Side-chain replacements in a nanobody designed against an IS110 family transposase

The target was an IS110 family transposase from the Chryseobacterium group, possibly a single domain of the full protein.

Target sequence: MKNYKNYLGFDVSKNTLDYCLLIPERDTVKRGSVANEKKSLQTLFAAFSKEGLMIEDTLVVFEHTGIYSTILAVFLCGNGWNYAEVPAIEIKRSRGLSRGKSDTIDAQEIAKYAMRNEDKIQLSEVPEIIYQQLTS

The site comprised helical surfaces and their adjoining loops, and was approached by a nanobody (VHH) of 120 residues.

Starting nanobody sequence: QVQLQESGGGLVQPGGSLRLSCAASGSTLILPIMGWYRQDPGKGRELVALIAYRGSAKYAGSVKGRFTISRDNAKNTVYLEMSSLKPEDTAVYYCNAVAFDPDLELLQFWGQGTQVTVSS

Predicted complex (target, then binder):
């Protein structure tokens, strides 16, 4: 029924990547924050792999934040992870759009969105900046 | 590390068809993009087509509608179906594959080339 066992949400900022890992089978909720840098991502995903996360059963989701999400997108693409950049409005809509709540979307909400909506999520393929390098 | 082996080139009449193949080997490499470039003597290589791992393709304007790129990820193989061939399609065709090293630097790999000649 579900294609994934692990759901990883990232809240992307200029200097930091906040994450939430959900593993429903084990009732696992794991949160953290790393610098928005390639070495920090290498270390984080090496740790995830050592803990048993497999590429084929992990879905990574984050909202597009322009240049700030580029390092994450290139890292995920280059290492073969299943990922999707999702518009903020889709994540906000999934939580029952109510006035008076904060407009910010945290990493746990993004991970829950991925878990609840995997059948609707279209995976991203290749960041456009990579195509620009190949065609210039 | 990655080795690309092209096949399928040859001599064909104008209006004819050819299918190029390129198999990648060299262990468990993830190849986000594979594709084809071509080169006339004394000129630079020009892009013909690129295809992403999940099938999204890009084509040069000069071949759009006549060429189709596809890939078989189980075989690490990329294909170029060429139809309605013209004399100006005559070139050496090079297979291309793209990967990333751990520092996220783009790596490109190239085959040795296969000759396509469109002539009466």
């Amino acid at each position: 029924m579900k294609n994934y066992k692990n759901y990883l949400g990232f809240d992307v900022s200029k200097n930091t990547l906040d994450y939430c890992l959900l593993i429903p089978e084990r009732d696992t909720v794991k949160r953290g924050s790393v610098a928005n840098e390639k070495k920090s991502l290498q270390t984080l995903f090496a740790a995830f792999s050592k803990e048993g996360l497999m590429i084929e059963d992990t879905l990574v989701v984050f909202e597009h934040t322009g240049i700030y999400s580029t390092i994450l997108a290139v890292f995920l693409c280059g290492n073969g992870w299943n990922y999707a950049e999702v518009p903020a409005i889709e994540i906000k809509r999934s939580r029952g759009l109510s006035r008076g709540k904060s407009d910010t979307i945290d990493a746990q909400e993004i991970a829950k969105y991925a878990m609840r909506n995997e059948d609707k999520i279209q995976l991203s393929e290749v960041p456009e900046i990579i195509y620009q390098q190949l065609t210039s | 590390q990655v080795q690309l082996q092209e096949s399928g080139g040859g001599l064909v009449q104008p209006g004819g068809s050819l299918r190029l193949s390129c198999a990648a080997s060299g262990s468990t490499l993830i190849l986000p993009i594979m594709g084809w470039y071509r080169q006339d003597p004394g000129k630079g290589r020009e892009l013909v087509a690129l295809i992403a791992y999940r099938g999204s393709a890009k084509y040069a304007g000069s071949v759009k509608g006549r060429f189709t790129i596809s890939r078989d990820n189980a075989k690490n193989t990329v294909y170029l179906e060429m139809s309605s061939l013209k004399p100006e399609d005559t070139a050496v065709y090079y297979c291309n594959a793209v990967a990333f090293d751990p520092d996220l630097e783009l790596l490109q790999f190239w085959g040795q080339g296969t000759q396509v000649t469109v002539s009466s």

On the target, the site took in helical residues around Lys38 and Gln42, the stretch from Ile71 to Asn82, and a loop and helix running from Leu123 to Thr135. Numbering is sequential along each chain and follows no antibody convention. Nothing was measured: the structures and all effects on binding are computational predictions. Each step made one replacement in the incumbent, the best design up to that point, and was compared with it.

1. F100Q replaced Phe100 in the binder's CDR3, whose ring lay against Val74, Gly78 and Ile130 of the target. The variant scored below the incumbent and was dropped. Gln100 formed a hydrogen bond to target Asn79, but the ring's contacts disappeared and the binder shifted, losing touch with target Cys77, Val126 and Leu123 while gaining contacts elsewhere. A polar amide was probably a poor substitute for a broad ring on this nonpolar patch.

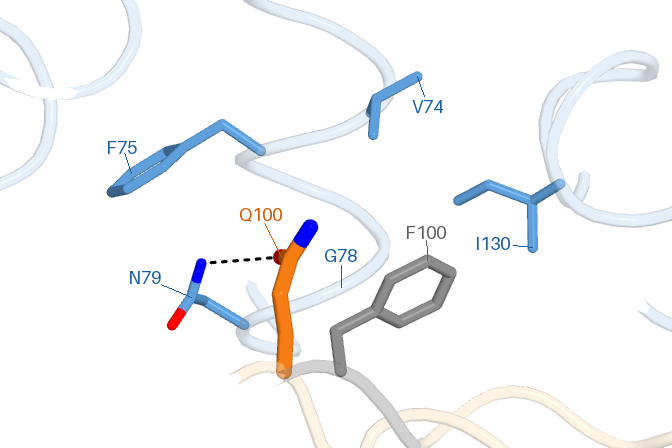
F100Q is shown with target Val74, Phe75, Gly78, Asn79 and Ile130; in all close-ups the old side chain is gray, the new one orange and the target's residues blue. These views use one predicted model apiece and draw its polar contacts as dashes; a bond that most other predictions lack is treated as absent in the text.

2. R54G removed the side chain of Arg54 in CDR2, which hydrogen-bonded to target Asn82 and rested on target Leu123. The change was computed to be unfavorable, and arginine stayed. Gly54 only grazed those residues. Losing the side chain's reach may explain the result, although glycine could also have made the loop more flexible.

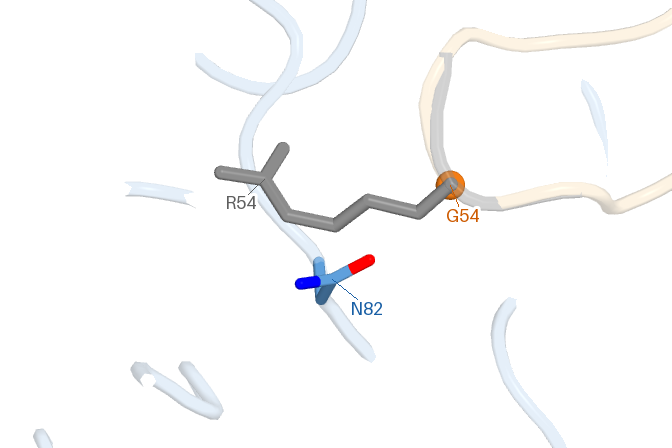
R54G is shown with target Asn82, the old binder superimposed on the new pose.

3. I33S altered Ile33 in CDR1, which was in contact with target Val126 and Leu134. The modelled interface deteriorated sharply, so the incumbent stood. Ser33 hardly reached Leu134 and no longer met Val126, and the binder's Leu106 moved from target Leu134 to Ile130. A small polar residue probably left the space between these aliphatic side chains unfilled.

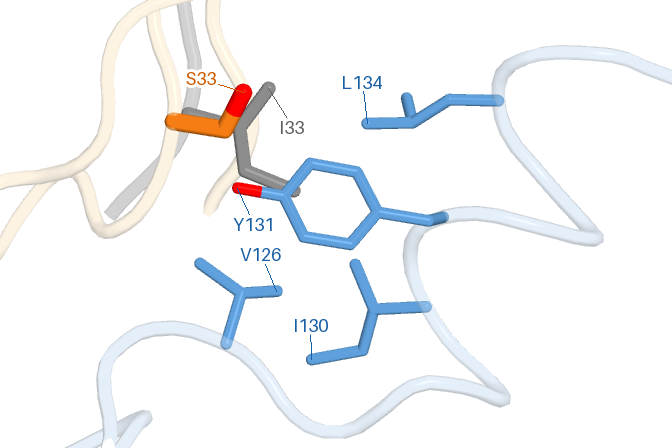
I33S is shown with target Val126, Ile130, Tyr131 and Leu134.

4. S56A took the hydroxyl from Ser56 in CDR2, a residue lying against target Glu125. The variant scored about level with the incumbent and was not adopted. Ala56 kept the contact, and a backbone hydrogen bond appeared between binder Arg54 and Glu125. The serine hydroxyl therefore seemed to contribute little.

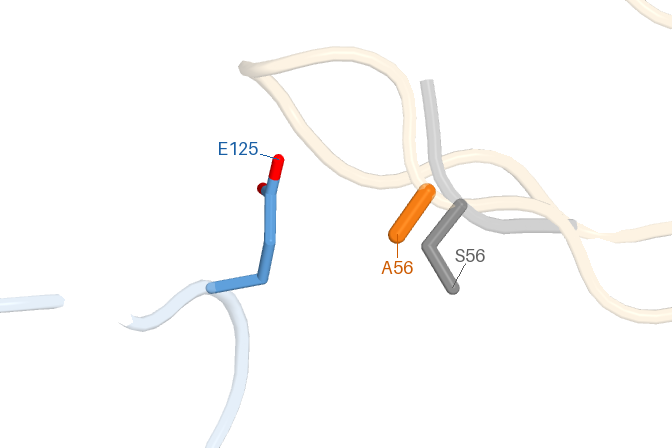
S56A is shown with target Glu125.

5. I33Y put an aromatic ring in place of the CDR1 isoleucine that touched target Val126 and Leu134. This design scored far below the incumbent and was discarded. The model could not place it on the target with confidence, so no new contacts could be assigned. Tyrosine may have been too bulky for the space that serine had underfilled.

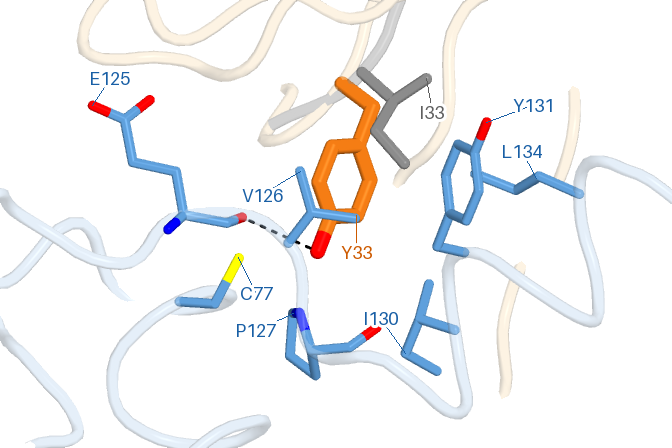
I33Y is shown with target Cys77, Glu125, Val126, Pro127, Ile130, Tyr131 and Leu134.

6. F100Y added a hydroxyl to the CDR3 ring that covered target Val74, Gly78 and Ile130. The replacement was computed to be unfavorable, and phenylalanine was retained. Tyr100 touched the same residues, so the contacts alone did not explain the decline. One inference, consistent with F100Q, was that a polar group is costly to bury against this patch.

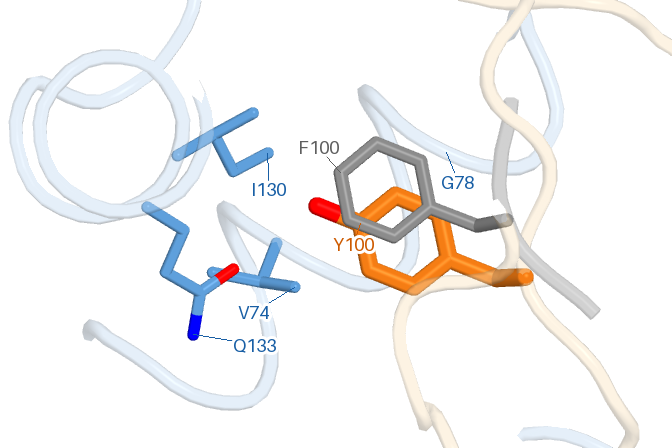
F100Y is shown with target Val74, Gly78, Ile130 and Gln133.

7. I33H exchanged the binder's Ile33, still seated against target Val126 and Leu134, for histidine. Relative to the incumbent, the modelled interface deteriorated greatly, and the variant was set aside. As with tyrosine, no reliable binding geometry emerged. Serine, tyrosine and histidine differ widely in size, but all carry a polar group and lack isoleucine's branched shape. Together they suggested that the position needed a closely fitting aliphatic side chain.

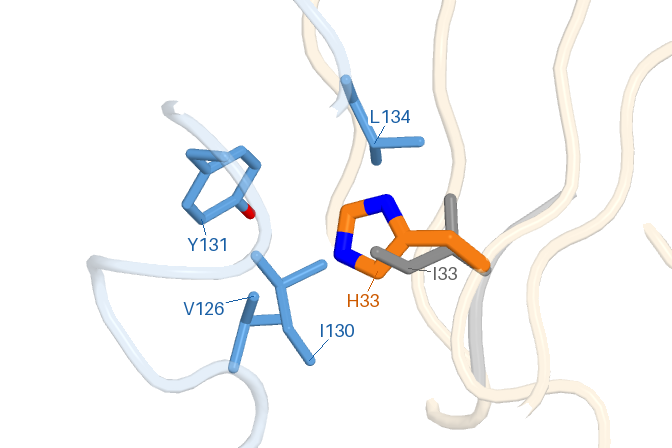
I33H is shown with target Val126, Ile130, Tyr131 and Leu134.

8. K58Y replaced Lys58 in CDR2, which made a salt bridge with target Glu128 and lay along target Tyr131. The variant scored below the incumbent, which kept its place. Tyr58 held no consistent contact with the target. A neutral ring cannot form a salt bridge, and this one did not pair with Tyr131 either, so the loss of both interactions was the likely cause.

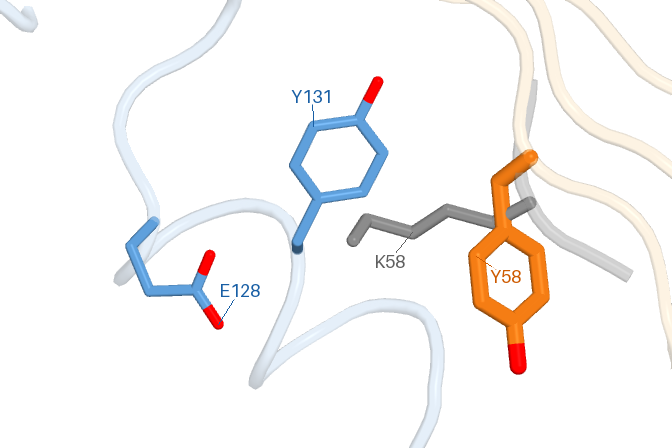
K58Y is shown with target Glu128 and Tyr131.

9. K58R substituted arginine for the same lysine, the partner of target Glu128 and Tyr131. The modelled interface improved, and this design became the incumbent. Arg58 preserved both interactions, while binder Arg54 and Gly55 gained backbone hydrogen bonds to target Glu125. Arginine's flat guanidinium group can engage a carboxylate while lying against an aromatic ring, and its longer reach may have let CDR2 settle more closely on the target loop.

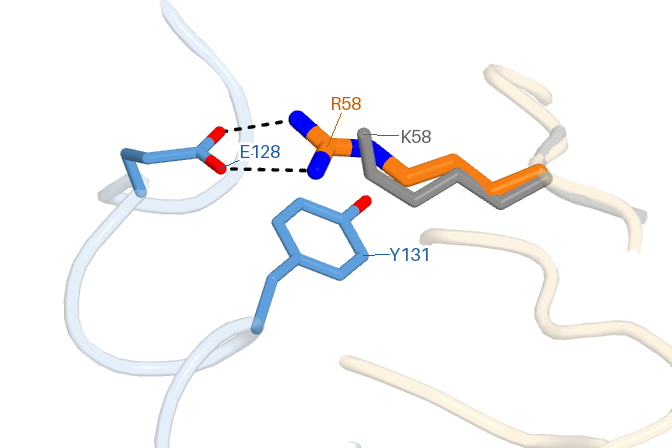
K58R is shown with target Glu128 and Tyr131.

10. I30F enlarged Ile30 in CDR1, which only brushed target Gly78, Asn79 and Gly80. The variant scored above the incumbent and succeeded it, carrying Arg58 forward. Phe30 lay against Asn79 and Gly80, and the binder's framework Leu47 reached target Thr135. Some contacts lapsed, including that of binder Pro32 with target Cys77 and the backbone bond from binder Arg54 to target Glu125. Glycine leaves the main chain exposed, so the ring probably found a surface that isoleucine had been too short to cover.

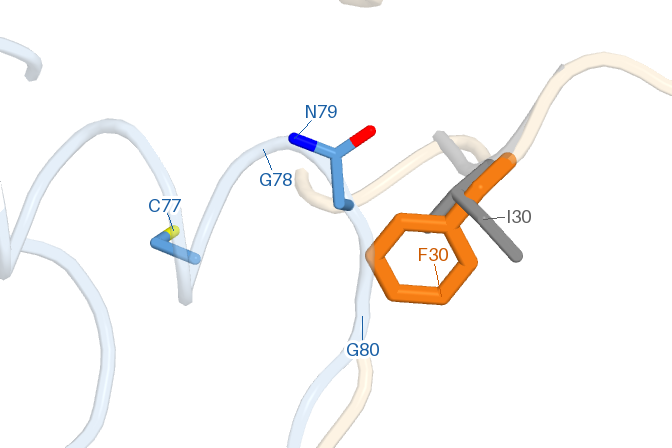
I30F is shown with target Cys77, Gly78, Asn79 and Gly80.

11. R54N shortened the binder's Arg54, which in this incumbent leaned on target Leu123 but no longer bonded to Asn82. The change was computed to be roughly neutral and was not kept. Asn54 hydrogen-bonded to target Glu125 instead, while binder Ser56 lost its backbone bond to that residue. Read alongside R54G, which was tested in an earlier design, this suggested that a side chain able to engage the target mattered more than a positive charge.

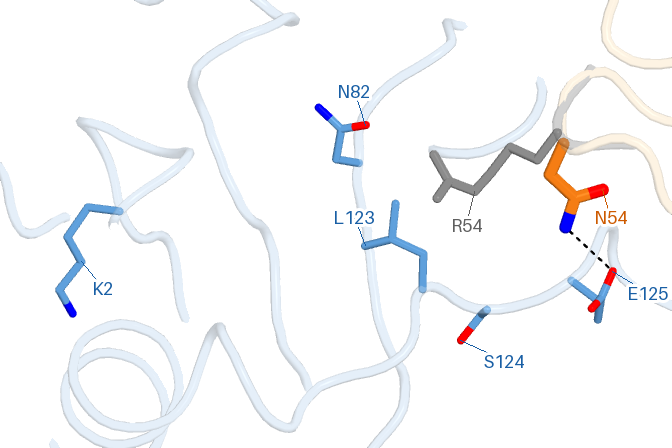
R54N is shown with target Lys2, Asn82, Leu123, Ser124 and Glu125.

12. S56T added a methyl group to the binder's Ser56, which now both touched target Glu125 and made a backbone hydrogen bond to it. The modelled interface was essentially no better or worse, and serine remained. Thr56 kept the backbone bond and added a side-chain hydrogen bond to Glu125. Such a bond may gain little if it merely displaces water. Like S56A, the step pointed to a position tolerant of small residues.

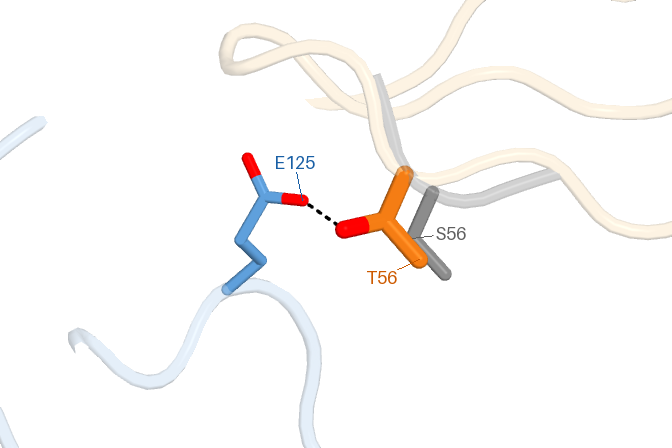
S56T is shown with target Glu125.

13. V98W introduced tryptophan at Val98 in CDR3, one of several binder residues surrounding target Leu134. The result was computed to be unfavorable, leaving the incumbent in place. Trp98 still touched Leu134, but binder Leu106 and Gln108 no longer did. The large indole appeared to crowd out its neighbors, so added bulk cost contacts in a region that was already occupied.

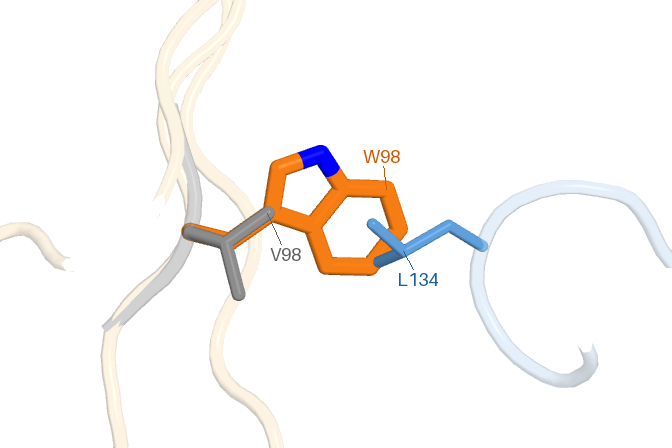
V98W is shown with target Leu134.

14. L106N changed Leu106 in CDR3, which sat against target Gln133 and Leu134, to a polar residue of similar size. The variant scored far below the incumbent and was rejected. Asn106 hydrogen-bonded to Gln133 but gave up Leu134, and binder Leu104 lost target Phe75. As in F100Q, a new hydrogen bond apparently could not repay the loss of nonpolar contact.

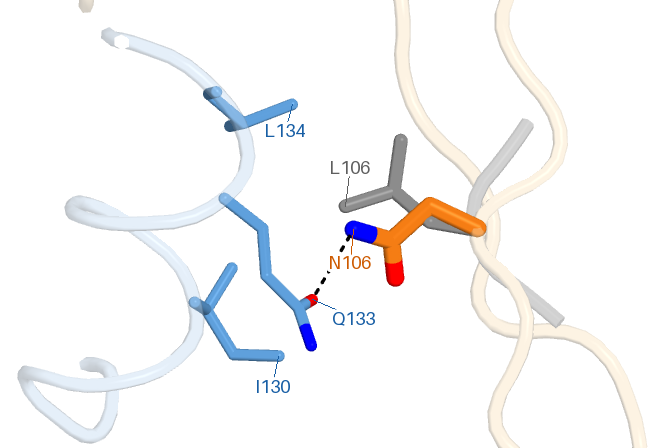
L106N is shown with target Ile130, Gln133 and Leu134.

15. L29F placed a ring at Leu29 in CDR1, a residue with no persistent target contact. The variant scored much the same as the incumbent, and leucine was kept. Phe29 likewise failed to engage the target. The replacement that helped at neighboring position 30 presumably did nothing here because no target surface lay within reach.

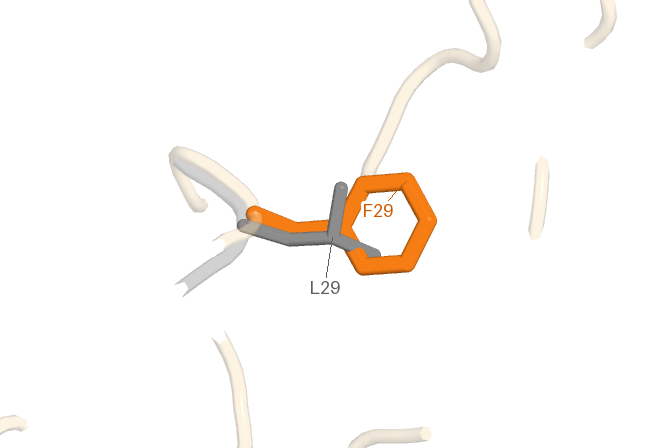
L29F is shown, with no target residue near enough to be drawn.

The best design overall was I30F+K58R, reached at step 10. It scored far above the starting nanobody, and its interface was predicted with confidence.

Final nanobody sequence: QVQLQESGGGLVQPGGSLRLSCAASGSTLFLPIMGWYRQDPGKGRELVALIAYRGSARYAGSVKGRFTISRDNAKNTVYLEMSSLKPEDTAVYYCNAVAFDPDLELLQFWGQGTQVTVSS

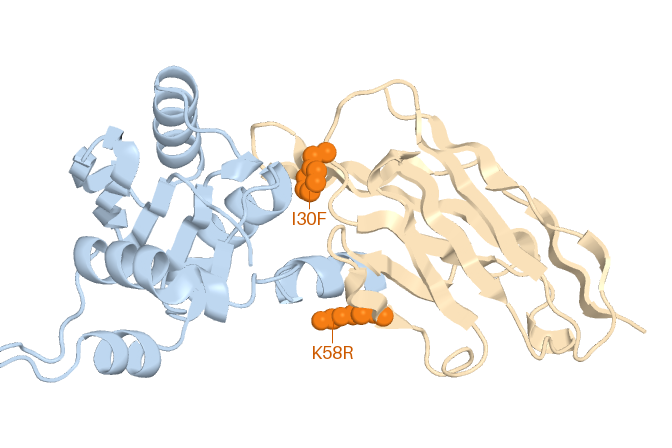
The whole final complex is shown with the target in pale blue, the binder in pale orange and the side chains that differ from the start as orange spheres.

Against this target, the predictions favored close nonpolar packing around Leu134. On the binder, that meant branched aliphatic side chains at Ile33, Val98 and Leu106, with an unsubstituted ring at Phe100 over the target's Gly78 and Ile130. Binder Tyr37, Leu50 and Gln108 also met Leu134, and Pro102 and Leu104 reached the target's Gln42, Lys38 and Phe75, but these positions were not varied.

Around that core, the predictions favored arginine at binder position 58, facing target Glu128 and Tyr131, and phenylalanine at position 30, covering target Asn79 and Gly80. Position 54 accepted arginine or asparagine, position 56 accepted alanine, serine or threonine, and position 29 was indifferent to leucine or phenylalanine. The changes to avoid, by these predictions, were polar groups at binder positions 33, 100 and 106, large rings at 33 and 98, glycine at 54, and loss of the positive side chain at 58.